The target is a helix-turn-helix transcriptional regulator.

Target sequence: MGIGSRLSELMRHRGTNANELAQKIGVAPTTIYSMIKRDSKKADIEVLIKIARELQVDAEYFCNGTPSASAPAAPSYEDMEELIARNGKNLSAEEKIKLIKLLSELE

Starting binder: SRRREYVARFIYSIYNGEPNPDAEEAVERGLEEGDPTEALVSYAYLILTEPGSYSERVRRYRERVKRLEGRFSEKQRRAFELLRILHERLAQ

Folding the sequences together gives this model.
């Protein structure tokens, strides 16, 4: 499922449309319409972040789709060690993203 | 939040599978405010995506991150150590 399909679904759920959303985030309506029509994995990251902010979803919403609110509150340091130990030379995109998320949650 | 939006740029860049100017600009900003989370995330991004991760650019960035060690929590300091190990493995 591409970014455009996810955006269209979210807009329908929030009760808005491309013209209204574009006005609120300061882009041309054709920007939103093109994203929906193309439905690719690629999109302007800064526009996606503005959309996520406006529609009140997580900033990374459009790349994975599933809210991660149920993720363990403490992704452990041991999970990071295991990820690096087992996959140190050939990390997949998903594993790279997992590492970035784990680092961002350390405090 | 600012931090979460900062991190999202790197996640989208990896998800897209292509060089992304927004993520590269974010890398340059990652050390300006001295935030440990942003420094660790940006360093991880560089070692995971930069061709030739043992490049002079990435080594210099690692040293810049190291200068922020005084601000790291215990968990962050240990994470930085793991990232340096990963950096070495990726350079092989």
């Amino acid at each position: 499922m591409g970014i455009g399909s996810r955006l269209s679904e979210l807009m329908r759920h929030r009760g808005t449309n491309a013209n209204e959303l574009a006005q609120k985030i300061g882009v041309a309506p054709t920007t939103i319409y093109s994203m929906i029509k193309r439905d690719s994995k690629k999109a302007d990251i800064e526009v996606l972040i503005k959309i996520a902010r406006e529609l009140q979803v997580d900033a990374e919403y459009f790349c994975n789709g599933t809210p991660s609110a149920s993720a363990p509150a403490a992704p452990s340091y041991e999970d990071m060690e295991e990820l690096i130990a087992r996959n140190g030379k050939n990390l997949s995109a998903e594993e790279k993203i997992k590492l970035i998320k784990l680092l961002s949650e350390l405090e | 939040s600012r931090r979460r939006e900062y991190v999202a740029r790197f996640i989208y860049s990896i998800y897209n599978g292509e060089p992304n100017p927004d993520a590269e600009e974010a890398v340059e900003r990652g050390l300006e405010e001295g935030d440990p989370t942003e420094a660790l995330v940006s360093y991880a991004y560089l070692i995971l995506t930069e061709p030739g991760s043992y490049s002079e650019r990435v080594r210099r960035y690692r040293e810049r991150v190291k200068r922020l060690e005084g601000r790291f929590s215990e968990k962050q300091r240990r994470a930085f150590e793991l990232l340096r190990i990963l950096h070495e493995r990726l350079a092989q």

Nothing here was measured: all structures and effects on binding are computed predictions.

## R78F

Does R78F gain or lose affinity relative to the parent, the best design so far? It is predicted to lose affinity. Both side chains rest against target Y77 from binder helix 5, so local contacts don't explain the drop. Farther away, binder Y12 loses its hydrogen bond to the backbone of target F62.

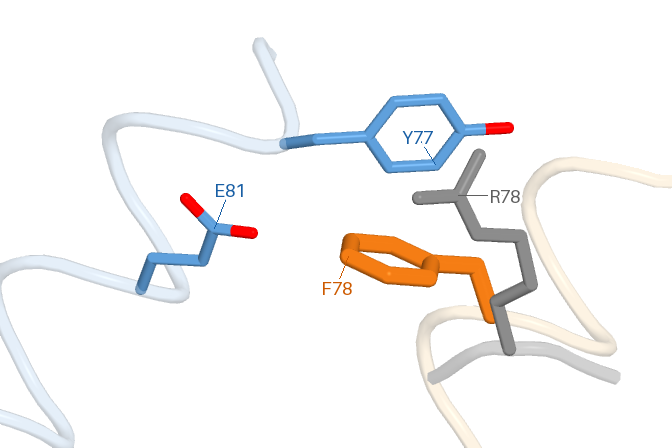
R78F near target Y77 and E81, with the old side chain gray, the new one orange and target residues blue. Throughout, dashed lines are the polar contacts of just the one model drawn; the description keeps to bonds found in a majority of the models.

## T37L

Is T37L harmful or helpful to the complex? Neither, in the prediction. Leucine in helix 3 meets target S104 just as threonine does, suggesting that the hydroxyl is dispensable. The parent stays.

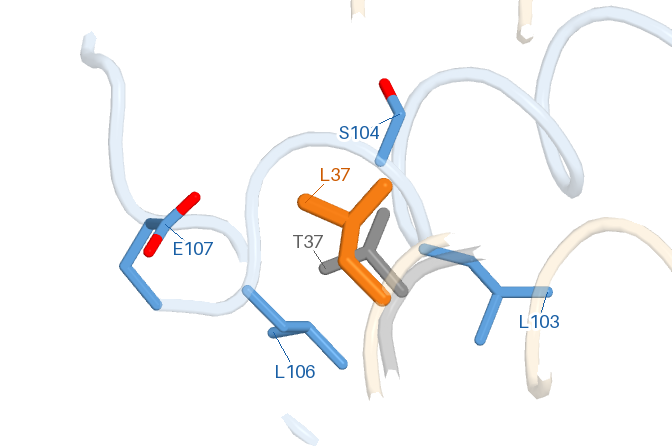
T37L beside target L103, S104, L106 and E107.

## E5K

If we swap in E5K, does the binder hold on any differently? Yes, its predicted hold weakens. The helix 1 glutamate packs against target I49 and forms a salt bridge with target R53. Lysine puts a positive charge beside that arginine, probably turning attraction into repulsion.

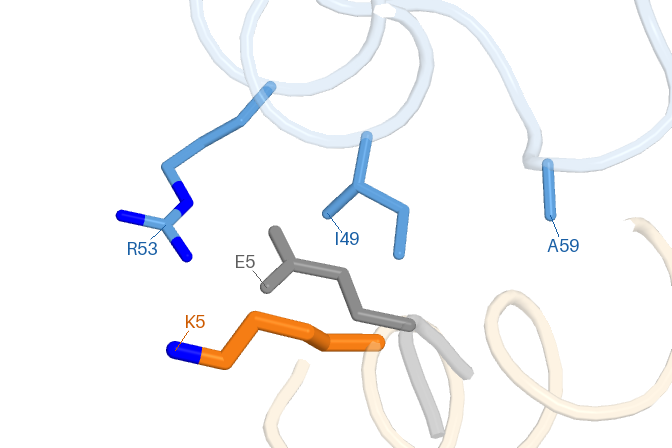
E5K with target I49, R53 and A59.

## L82F

After L82F, how well does the binder bind? Less well, by prediction. The ring touches the same target residues as leucine: Y77, M80, E81 and I84. Helix 1 loses some packing, so extra bulk on helix 5 may shift the binder's seating.

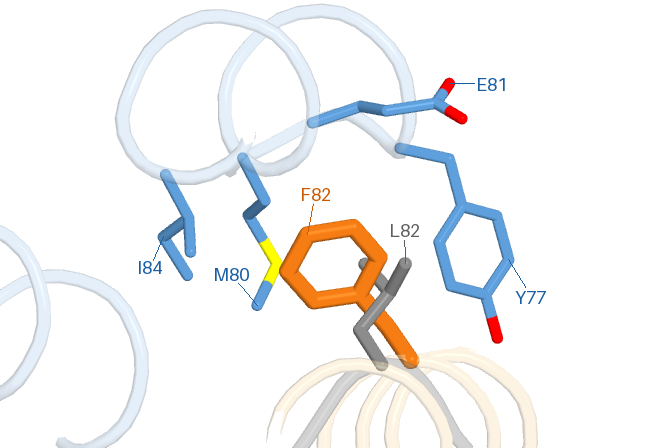
L82F among target Y77, M80, E81 and I84.

## Y12E, Y15V and V41W

Is the variant with Y12E, Y15V and V41W going to bind worse? Yes, it is predicted to bind far worse, and cannot be placed reliably on the target. In the parent, Y12 sits among target I45, L48, F62 and C63, Y15 meets target K41 and C63, and V41 meets target I100, L103 and S104. A charge in the first site or bulk in the last could be costly, but the effects cannot be separated.

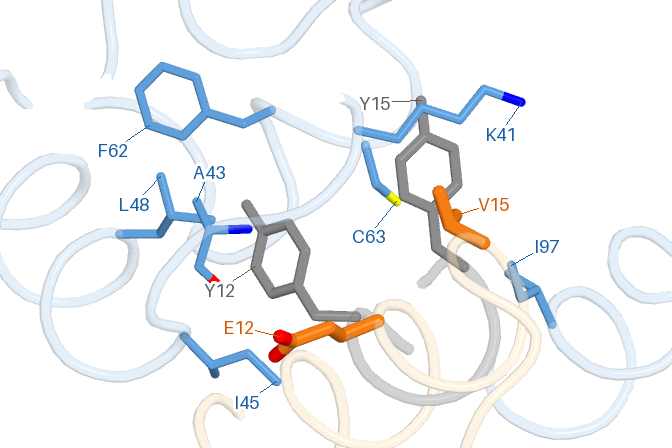
Y12E and Y15V laid onto the parent's pose, near target K41, I45, L48, F62 and C63.

## A8K, D22K and L82F

Do A8K, D22K and L82F together improve binding? No, the prediction is a large regression, with no dependable binding arrangement. Lysine may crowd the spot where binder A8 meets target A59 and E60. D22K removes a negative charge near target D44 and E46, which might seem helpful, while L82F is already unfavorable alone. Their shares are unknown.

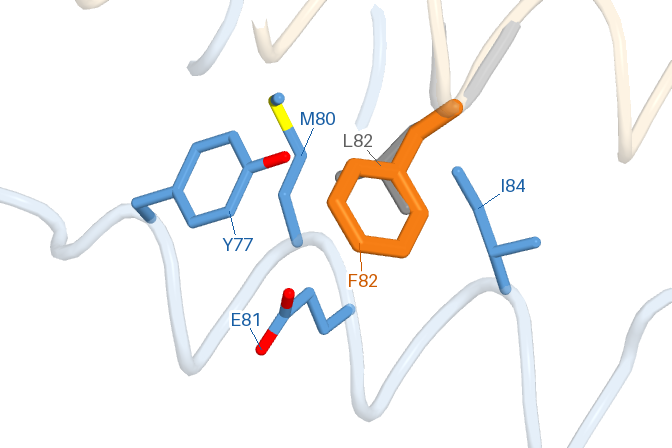
L82F laid onto the parent's pose, beside target Y77, M80, E81 and I84.

## I11M

Does I11M gain or lose affinity? It gains predicted affinity and becomes the parent. Methionine in helix 1 keeps isoleucine's contacts with target E60, I97 and I100, though not K101. With no new partner to explain the gain, its flexible, unbranched chain may simply fit better.

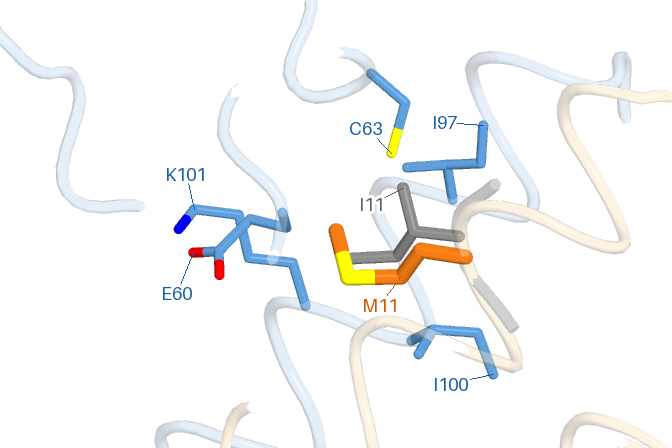
I11M among target E60, C63, I97, I100 and K101.

## I14L

Is I14L harmful or helpful? It is predicted to be harmful. Leucine keeps target K96 and I97 but loses A93. The two side chains are the same size, so the position of the branch probably matters here in helix 1.

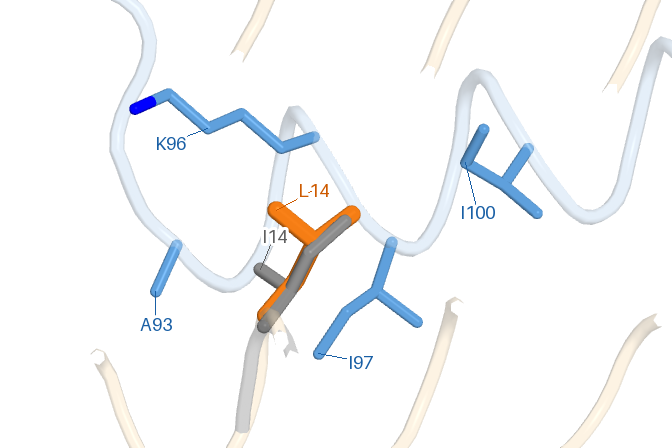
I14L facing target A93, K96, I97 and I100.

## E5R, Y12F and A79L

With E5R, Y12F and A79L, does the binder hold on any differently? Yes, its modelled hold is much weaker. R5 replaces the salt bridge to target R53 with like charges. F12 retains most of the packing but lacks tyrosine's hydroxyl, losing the hydrogen bonds to the backbone of target A59 and F62. L79 reaches beyond target M80 to L103 and L106, but any benefit is outweighed.

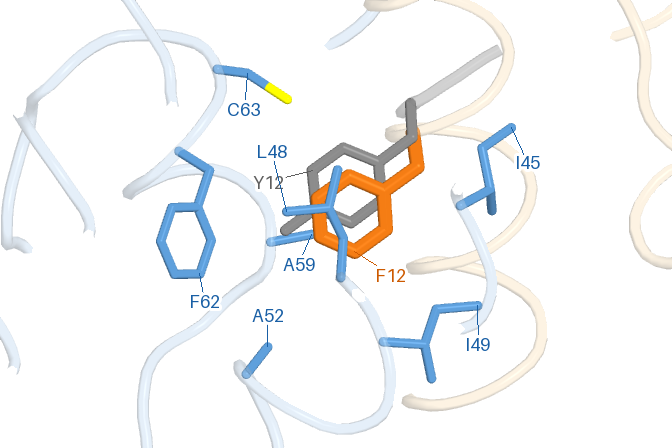
Y12F among target I45, L48, I49, A59, F62 and C63.

## E5Q, D22E and L48M

After E5Q, D22E and L48M, how well does the binder bind? Far less well, in the prediction. Neither Q5 nor E22 makes lasting contact, while M48 keeps leucine's contacts with target K96, L99 and I100. Losing the salt bridge to target R53 is a plausible cause, though it is not isolated.

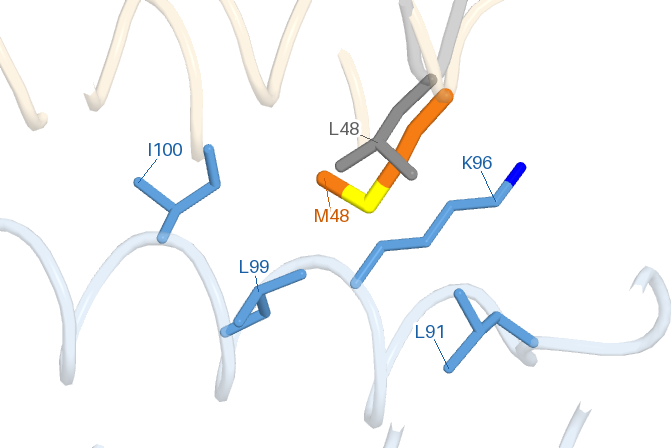
L48M near target L91, K96, L99 and I100.

## R9A

Is R9A going to bind worse? Yes, far worse by prediction. The helix 1 arginine lies against target I45 and pairs with target E46. Alanine only grazes I45 and has no charge, suggesting that this site needs reach, positive charge or both.

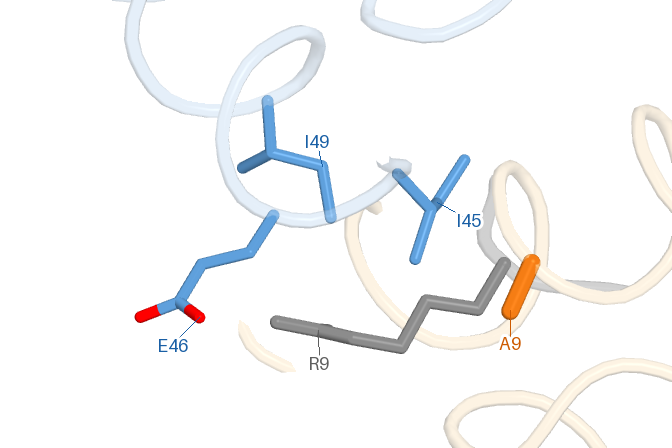
R9A opposite target I45, E46 and I49.

## Y12S

Does Y12S improve binding? No, it is a large predicted regression. Tyrosine fills a pocket lined by target I45, L48, I49, A59, E60, F62 and C63, while serine touches only I45. Its hydroxyl is apparently too close to the helix to make tyrosine's hydrogen bonds, and the ring's packing is gone.

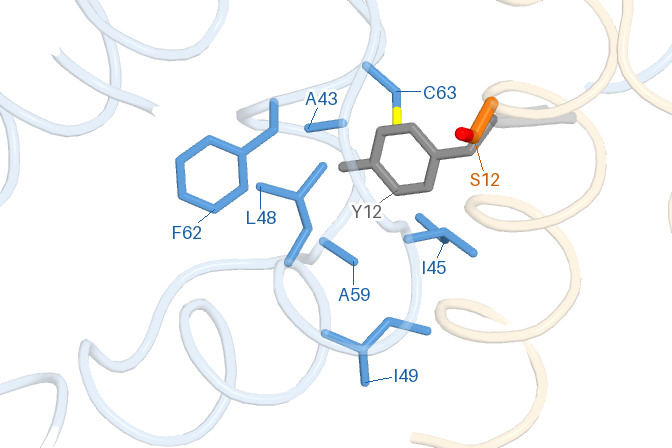
Y12S among target I45, L48, I49, A59, F62 and C63.

## Y15A

Does Y15A gain or lose affinity? Neither, as modelled, so the parent stays. Y15 contacts target I3, K41, C63 and I97, whereas alanine just brushes the last two. Binder E18 also loses its salt bridge to target K42. Visible contacts can evidently contribute little.

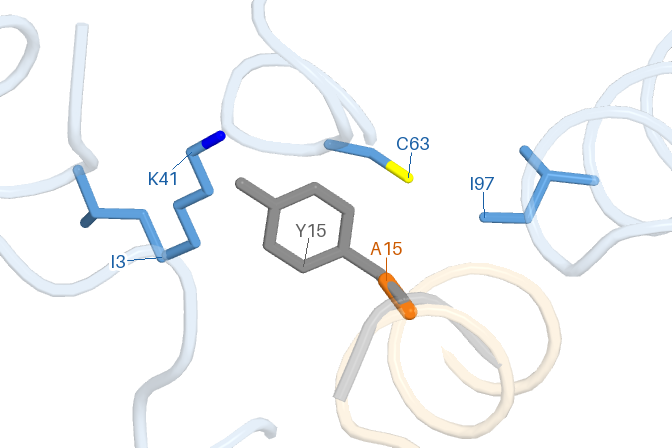
Y15A with target I3, K41, C63 and I97.

## E18W

Is E18W harmful or helpful? It is predicted to be very harmful. This loop glutamate pairs with target K42, while tryptophan finds no steady partner. Since Y15A loses the same salt bridge at no evident cost, the bulky ring may instead disturb the loop or neighboring helix 1, where A8 and Y12 lose target E60.

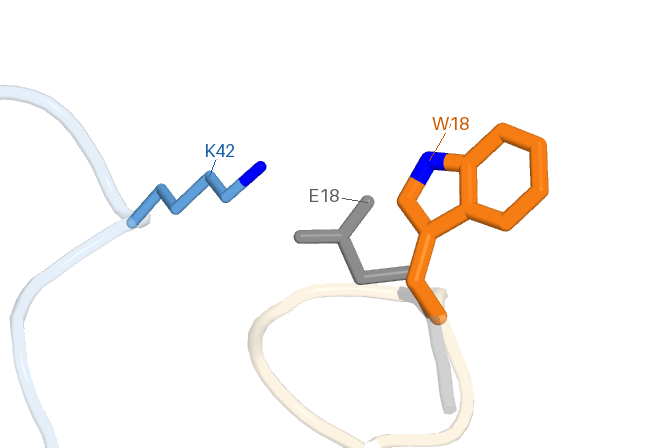
E18W near target K42.

## R4Y, Y12G and L48F

If we swap in R4Y, Y12G and L48F, does the binder hold on any differently? Yes, its predicted hold weakens greatly. Y4 trades salt bridges with target D58 and E60 for packing on I49 and R53. G12 vacates the pocket, and F48 adds contact with target L91. Given Y12S, the empty pocket is a likely contributor.

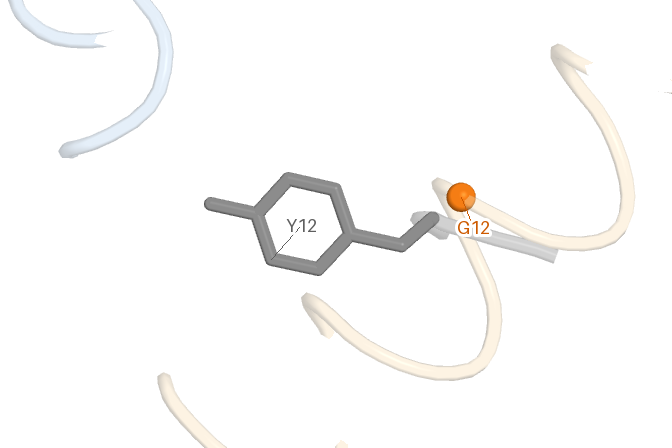
Y12G with the parent laid onto the variant's pose, and no target residue close enough to draw.

## N16L, D22N and L48E

After N16L, D22N and L48E, how well does the binder bind? Better, by prediction, and this variant becomes the parent. L16 exchanges contact with target K42 and a hydrogen bond to the A43 backbone for packing on K41 and I45. N22 rests against target E46 without aspartate's repelling charge. E48 gives up target L99 and I100 but keeps its packing and backbone hydrogen bond with K96. Added nonpolar contact and reduced repulsion could both help, but no single mutation can take the credit.

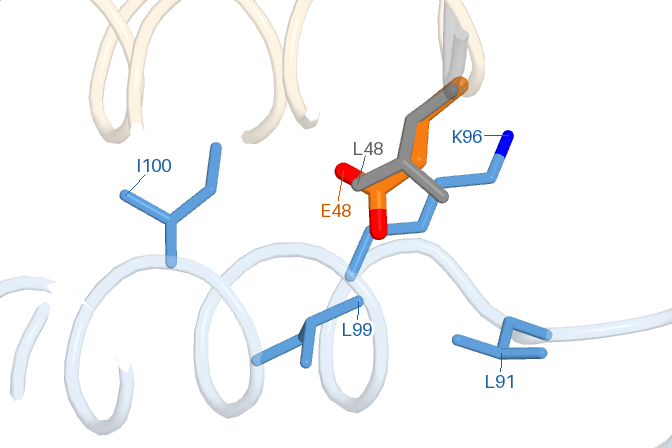
L48E beside target L91, K96, L99 and I100.

## Y12K, L40A and L82I

Is the variant with Y12K, L40A and L82I going to bind worse? Yes, it is predicted to be far worse, with no reliable placement on the target. In the parent, L40 only skims target L103, and L82 meets target Y77 and E81. Putting a charge in place of Y12's ring is the likeliest culprit, though untested alone.

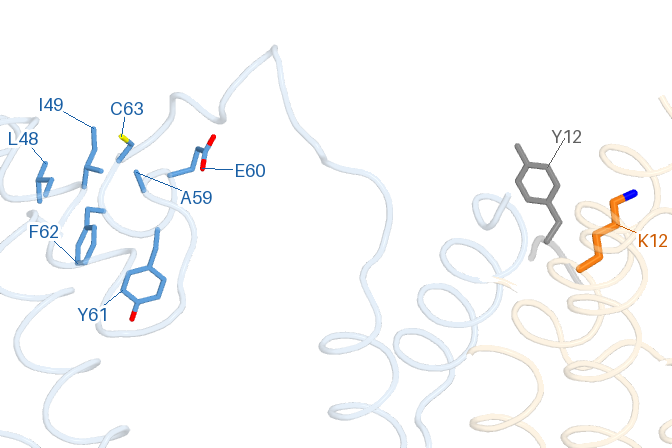
Y12K near target L48, I49, A59, E60, F62 and C63.

## R78M

Does R78M improve binding? No, the predicted regression is large. Methionine still meets target Y77, but binder A8, R9 and Y12 lose contacts. As with R78F, removing arginine may alter the binder's seating, though local contacts don't show why.

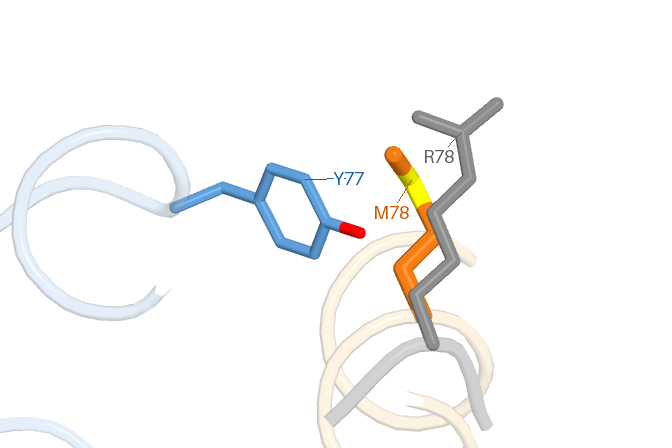
R78M beside target Y77.

## What the target favors

The best design carries I11M, N16L, D22N and L48E. Its interface is modelled confidently, and it is predicted to bind far better than the starting binder.

Final binder: SRRREYVARFMYSIYLGEPNPNAEEAVERGLEEGDPTEALVSYAYLIETEPGSYSERVRRYRERVKRLEGRFSEKQRRAFELLRILHERLAQ

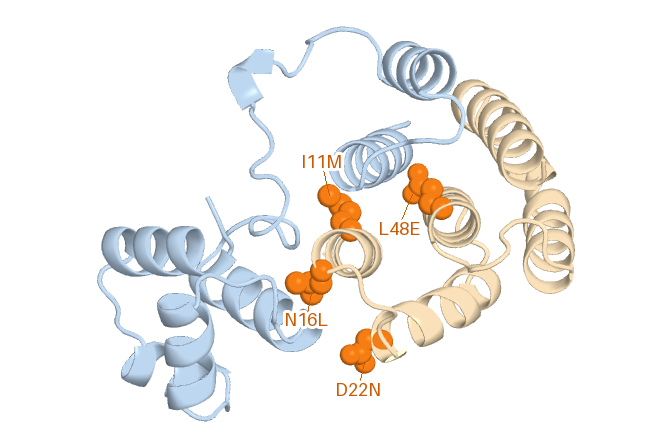
The final complex, with the target pale blue, the binder pale orange and the changed side chains as orange spheres.

The predictions favor an interface centered on binder helix 1. Y12 supplies a ring for the pocket around target I45, L48 and F62, and a hydroxyl for the nearby backbone. Every variant replacing it fares far worse. Methionine at 11 and isoleucine at 14 suit the nonpolar surface around target I97. Complementary charges flank the pocket, with binder E5 facing target R53 and binder R9 facing target E46.

On helix 5, the predictions favor R78 against target Y77, and leucine over phenylalanine at 82. Binder L16, N22 and E48 are favored as a set, while 15 tolerates alanine and 37 tolerates leucine. The changes to avoid are shrinking or charging position 12, reversing the charge at 5, shortening R9 to alanine, putting tryptophan at 18 and making position 78 nonpolar.